The target is a PadR family transcriptional regulator from Alphaproteobacteria, possibly just one domain of it. The site spans a helix, several strands and nearby loops, and the binder is a nanobody.

Target sequence: MARAPNTSPQAIKLFSAMVSGANQWRHGYDLMQASGLKSGTLYPLLIRLTESDLLESQWSETEGGRPRARQVYRLTKNGISFASSLLAEECVRDLFKPVASP

Starting nanobody: QVQLVESGGGLVQAGDSLRLSCAASGLTFSRVQSGWFRQAPGREREFVASINRSGTTNYGTDSVKGRFAISRDNAKNTMYLQMNSLKPEDTAVYYCAANVPSRSGQPTDYWGQGTQVTVSS

A model of the two together, with the target as the first chain:
């Protein structure tokens, strides 16, 4: 079932984690902990949001002497605007529709 | 199949400039993050410079910032590293790299074979 891009419950969790400290570059595993998303959900979402210009990524030098850089992520200016509007709308409307029972 | 091919390396004197090129096939540089890494003999490979989809650049150390400049030419699908005021410490094999997103998992890094840069004092 298709839905409007970048408005899923998973996206809302990620945006909530990223809006606080939006200027900071964050590693994926830090974002998993902050958002509660698992890697199998987080990384495809990071890719889609980056392709939508709501996030950007870059290589960052590896801590601890490893030479390989790791990817870090942050909200773009467009991403901050989008996330702020979405989270404000979520707060005003309380919640989206209830989760359906199995 | 993704291939990255570096060129432009060579032997130069301290203070000289070089421009490295990386030609890509199987990917489009404007749609991915790409960059340069280098490895000197007996040392670990280190990050030099990157340019992401939005054109944001990043540099590995302050010593290369201001002397090196990364750029890309979307029409030629080619990435460049302009290296100015070269020092013997810049002697290394320079690698072109691209970080290509995968929708099913973590991104895949692709690497070129490298081009030697030697800076004599």
């Amino acid at each position: 079932m298709a839905r409007a891009p970048n408005t899923s419950p998973q996206a809302i969790k990620l945006f909530s984690a990223m809006v606080s400290g939006a200027n900071q570059w964050r590693h994926g595993y830090d974002l998993m902990q902050a958002s509660g998303l698992k890697s199998g959900t987080l990384y495809p979402l990071l890719i889609r949001l980056t392709e939508s210009d709501l996030l950007e990524s870059q290589w960052s030098e590896t801590e601890g002497g490893r030479p390989r850089a790791r990817q870090v992520y942050r909200l773009t200016k467009n991403g901050i605007s989008f996330a702020s509007s979405l989270l404000a709308e979520e707060c005003v409307r309380d919640l989206f529709k209830p989760v359906a029972s199995p | 199949q993704v291939q990255l091919v570096e060129s432009g390396g060579g032997l130069v004197q301290a203070g000289d400039s070089l421009r490295l090129s990386c030609a890509a096939s199987g990917l489009t540089f404007s749609r991915v993050q790409s960059g340069w890494f280098r490895q000197a003999p007996g040392r670990e490979r280190e990050f030099v410079a990157s340019i992401n989809r939005s054109g944001t650049t990043n540099y590995g150390t302050d010593s290369v910032k201001g002397r090196f400049a990364i750029s890309r030419d979307n029409a030629k699908n080619t990435m460049y590293l302009q290296m100015n005021s070269l020092k013997p410490e810049d002697t290394a094999v320079y690698y072109c790299a691209a970080n290509v997103p995968s929708r099913s998992g973590q991104p895949t890094d692709y690497w070129g074979q490298g081009t030697q840069v030697t800076v004599s004092s």

Each chain is numbered sequentially, without an antibody numbering scheme. All structures here are computed, and every verdict on binding is read from those models, with nothing measured. Replacements are always in the nanobody, and each variant is compared with the working design, the best so far.

What does S54L do in CDR2, where serine hydrogen-bonds to target E56?

Prediction: Binding is stronger, and this becomes the working design. Leucine packs against target E56, while binder R53 gains a salt bridge to target D53 and binder T56 meets target W25. The larger side chain may help settle the whole loop.

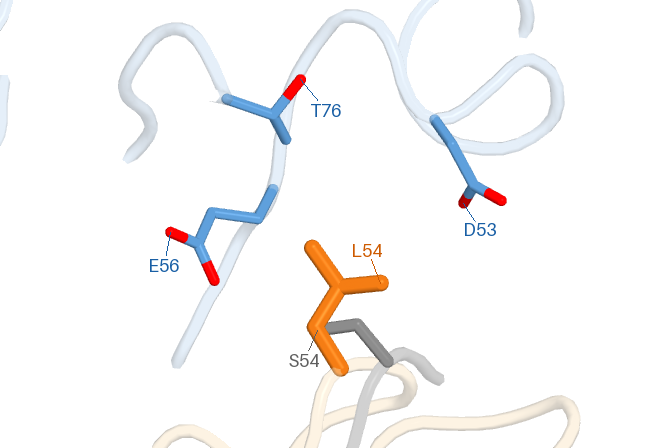
S54L near target D53, E56 and T76, with the old side chain gray, the new one orange and target residues blue. Dashes in these pictures mark polar contacts in a single prediction; the discussion ignores those that don't recur across predictions.

How does T56S+N99M fare? In CDR2, T56 rests on target W25 and hydrogen-bonds to target E56, while N99 in CDR3 lies against target W59.

Prediction: Affinity is much lower. Serine keeps the hydrogen bond but loses W25, and methionine touches target W59 and Q71. The missing threonine methyl could matter, though either replacement may be responsible.

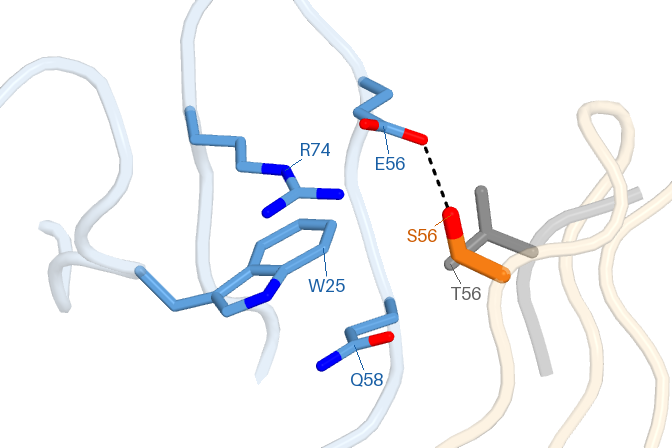
T56S with target W25, E56, Q58 and R74.

What about Q33E+G105L? Q33 in CDR1 packs on target Q58 and W59, hydrogen-bonding to the W59 backbone and target Q71. G105 in CDR3 grazes target I47.

Prediction: The variant badly underperforms in silico. Glutamate keeps the same contacts, and leucine only brushes target S39 and Y43. A negative charge inside the interface may be costly, but the pair leaves the cause open.

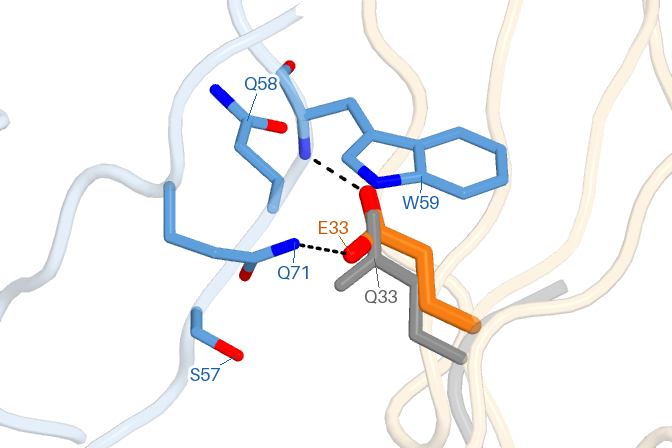
Q33E with target S57, Q58, W59 and Q71.

What happens with T56E, which changes the threonine touching target W25 and E56?

Prediction: Binding is weaker. Glutamate keeps W25 and forms a salt bridge with target R74, but both it and binder N52 lack the former hydrogen bonds to target E56. Placing one acid beside another probably disturbs this network.

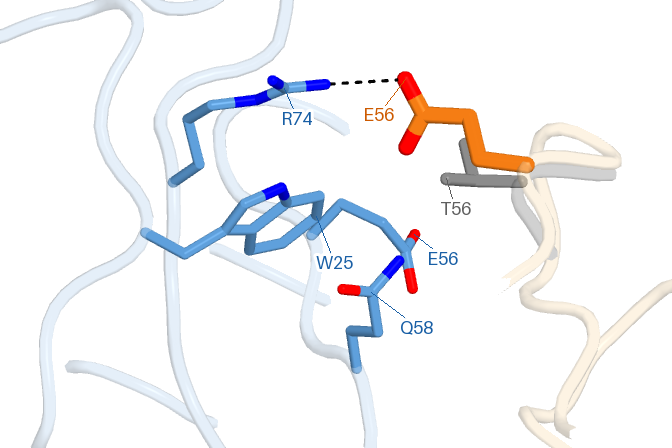
T56E with target W25, E56, Q58 and R74.

How does N58R+R103Y compare? N58 in CDR2 contacts target Q58 and hydrogen-bonds to the target W59 backbone, and R103 in CDR3 pairs with target E51.

Prediction: Affinity falls sharply. Arginine adds a salt bridge to target E61, and tyrosine lies on target P44 and I47. However, the pose shifts, and framework F37 and F47 lose contacts with the target's strands, which may outweigh the gains.

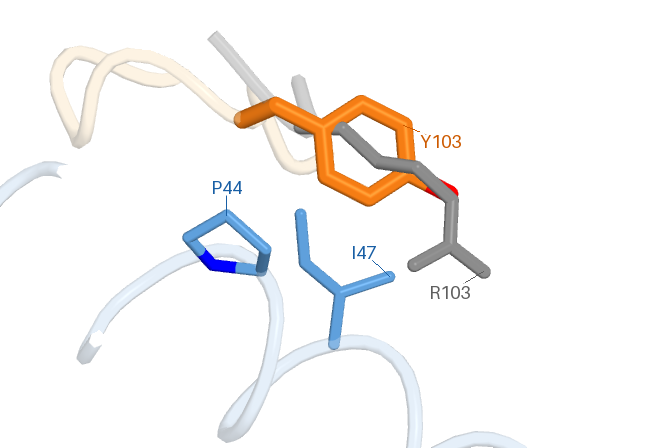
R103Y with target P44 and I47, the old binder laid onto the new pose.

What follows from A98G+P101E in CDR3, where alanine skims target W59 and proline sits against target I47?

Prediction: Binding is far weaker. The contacts stay the same and offer no explanation. Adding glycine while removing proline could make the loop too flexible.

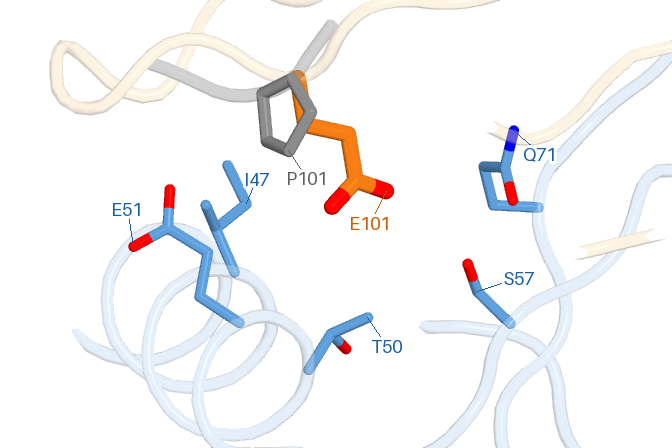
P101E with target I47, T50, E51, S57 and Q71.

What does T56L make of threonine's place beside target W25 and E56?

Prediction: It underperforms heavily in silico, and the model cannot place the nanobody with confidence. Leucine is bulkier and has no hydroxyl to offer E56. Taken together, the replacements here suggest that threonine's small size, methyl and hydroxyl suit this spot.

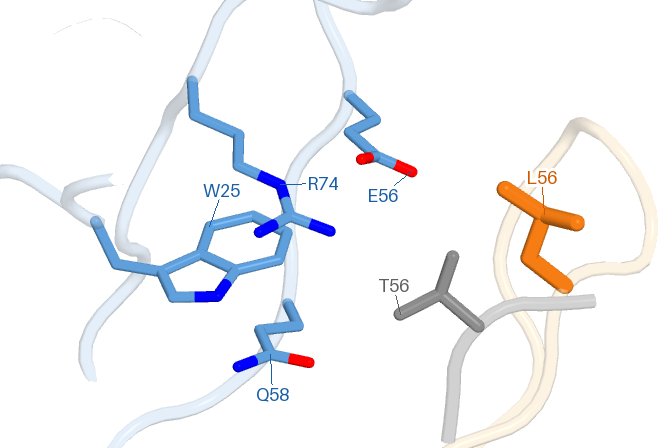
T56L with target W25, E56, Q58 and R74.

How does N52R play out in CDR2, where asparagine hydrogen-bonds to target E56 and the target S57 backbone?

Prediction: Affinity is lower. Arginine reaches target W25 and Q58, giving up both original bonds for one to Q58. The pose shifts, and binder L54 and T56 lose their packing, so the longer side chain probably displaces the loop.

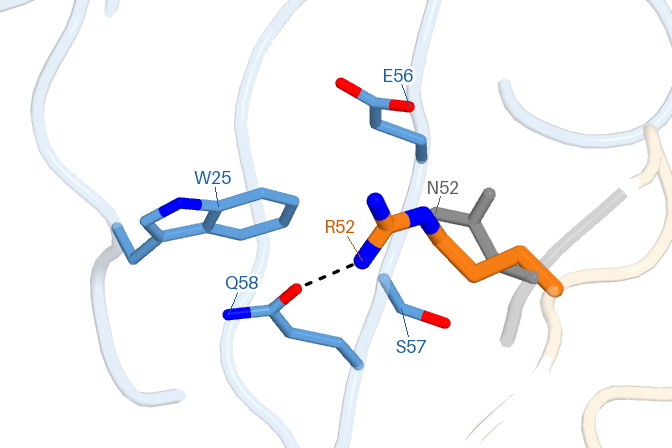
N52R with target W25, E56, S57 and Q58.

What comes of Q106R+P107L, at two CDR3 positions with no consistent target contact?

Prediction: The pair outperforms the working design in silico and is carried forward. Leucine packs against target I47, which arginine only grazes. Binder P101 now meets target E51, while binder R103 loses its salt bridge there. Nonpolar contact with the helix is a plausible gain, though neither replacement is tested alone.

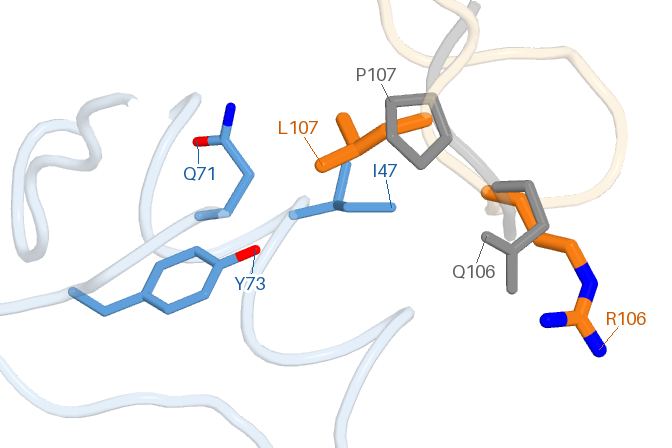
Q106R+P107L with target I47, Q71 and Y73.

And R53K+G105L? R53 in CDR2 hydrogen-bonds to the target E51 backbone and pairs with target D53, while G105 lightly touches target P44 and I47.

Prediction: Binding is stronger, and both replacements join the working design. Lysine bonds to the backbone of target T50 and E51 and forms salt bridges with E51 and D53. Leucine packs on target P44 and R48. Either could help. G105L fared poorly alongside Q33E, so its effect may depend on its partner or on the altered CDR3.

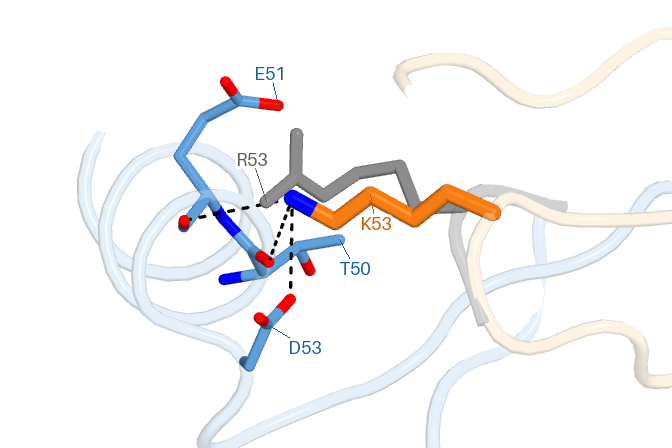
R53K with target T50, E51 and D53.

Where does Q33S+G35I lead in CDR1? Glutamine contacts target Q58, W59 and Q71, and glycine just reaches W59.

Prediction: Affinity is far lower, with no reliable pose to inspect. Serine may be too short to cover the strand, or isoleucine may crowd the tryptophan.

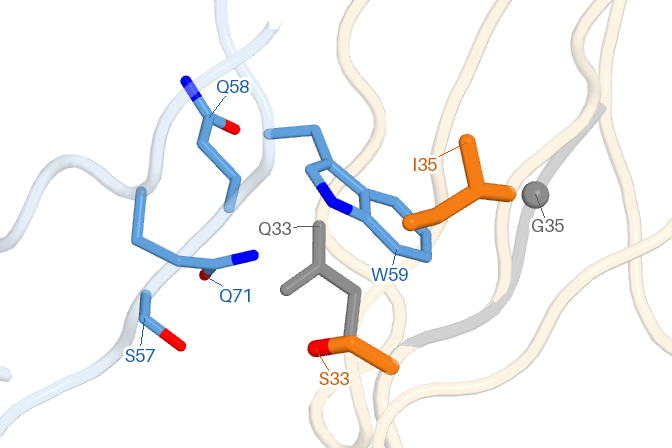
Q33S+G35I with target S57, Q58, W59 and Q71, the variant laid onto the earlier design's pose.

What is the effect of Q33L+N99S? Both old residues lie against target W59, with Q33 also touching target Q58 and bonding to the W59 backbone and target Q71.

Prediction: Binding is about the same, so the working design stays. Leucine packs on all three residues without hydrogen bonds, while serine keeps W59 and bonds to Q71. Packing and the relocated bond may make up for the loss.

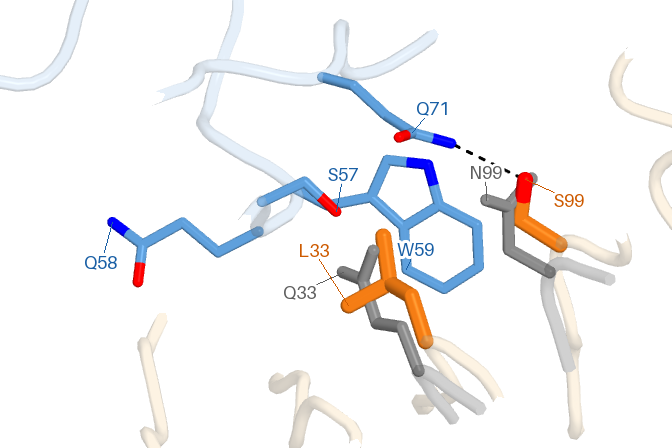
Q33L+N99S with target S57, Q58, W59 and Q71.

How about A97D+L105Y in CDR3, where alanine brushes target W59 and leucine rests on target P44 and R48?

Prediction: This variant greatly underperforms in silico. The nanobody adopts a different pose, with aspartate paired to target K77 and tyrosine barely reaching target Q58. A charge near the tryptophan or a bulky ring at the helix could each upset the original fit.

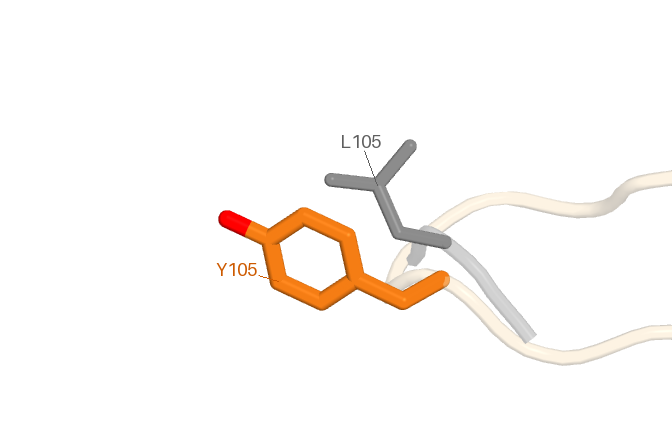
L105Y, the old binder laid onto the new pose, with no target residue close enough to draw.

What does V32Y+Q33L do in CDR1? Valine has no lasting target contact, whereas glutamine engages target Q58, W59 and Q71.

Prediction: Affinity is essentially unchanged, and the pair is set aside. Tyrosine finds no steady partner. Leucine again covers the same three residues, and binder N99 takes up a hydrogen bond to Q71. Glutamine's own hydrogen bonds thus appear replaceable.

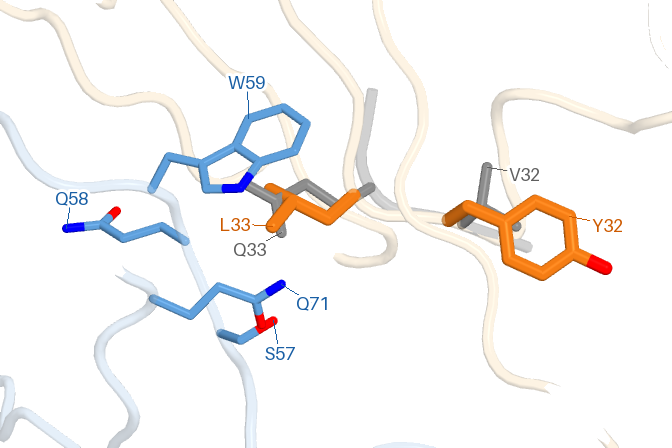
V32Y+Q33L with target S57, Q58, W59 and Q71.

How does S34A fare in CDR1, where serine makes glancing contact with target W59?

Prediction: It performs on a par with the working design in silico and is not kept. Alanine touches W59 just as lightly, suggesting that the hydroxyl contributes little.

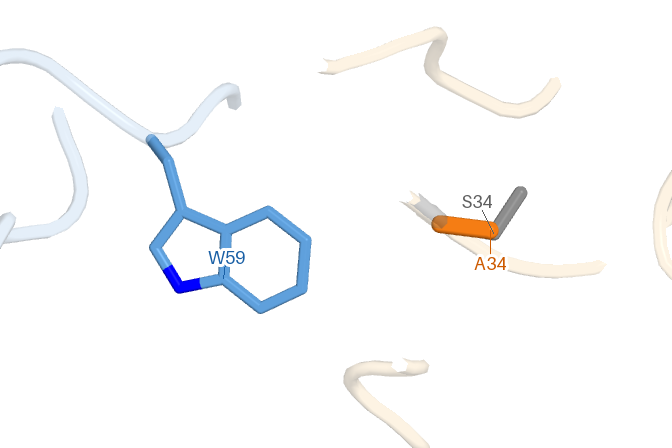
S34A with target W59.

What about N99S alone, replacing the asparagine against target W59?

Prediction: Binding holds level, and the working design stands. Serine preserves the contact, and binder L107 gains one with target Q71. Either small polar residue seems adequate here.

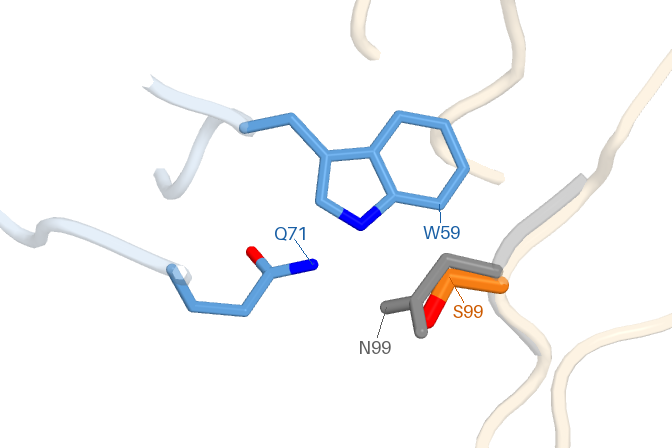
N99S with target W59 and Q71.

The best design overall carries R53K+S54L+G105L+Q106R+P107L. Its predicted binding is far stronger than the starting nanobody's, and its interface is modelled with confidence.

Final nanobody: QVQLVESGGGLVQAGDSLRLSCAASGLTFSRVQSGWFRQAPGREREFVASINKLGTTNYGTDSVKGRFAISRDNAKNTMYLQMNSLKPEDTAVYYCAANVPSRSLRLTDYWGQGTQVTVSS

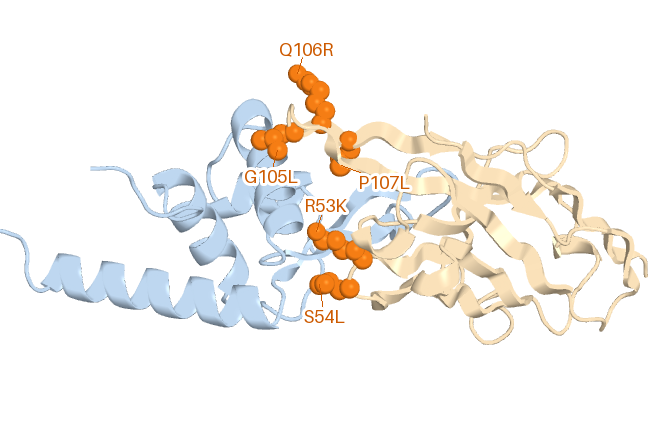
The whole final complex, with the target pale blue, the binder pale orange and side chains that differ from the start as orange spheres.

For this target, the predictions favor a binder that surrounds target W59. Framework F37 and F47 supply aromatic packing, joined by binder Q33, S50, N58 and N99. Binder position 33 accepts a neutral, medium-sized glutamine or leucine, and position 99 asparagine or serine.

Around target E56, they favor short hydrogen-bonding side chains at binder N52 and T56, with leucine at 54 for packing. Along the helix, the preferred design sets binder K53 against the acidic target E51 and D53, keeps binder P101, and uses leucines at 105 and 107 to cover target P44, I47 and R48.

The models argue against lengthening binder residues 52 and 56. They also suggest caution with new acids or bulk near target W59 and with loosening CDR3, although that evidence comes from paired replacements. A new salt bridge is not enough: several variants that gain one while disturbing the existing fit have lower predicted affinity.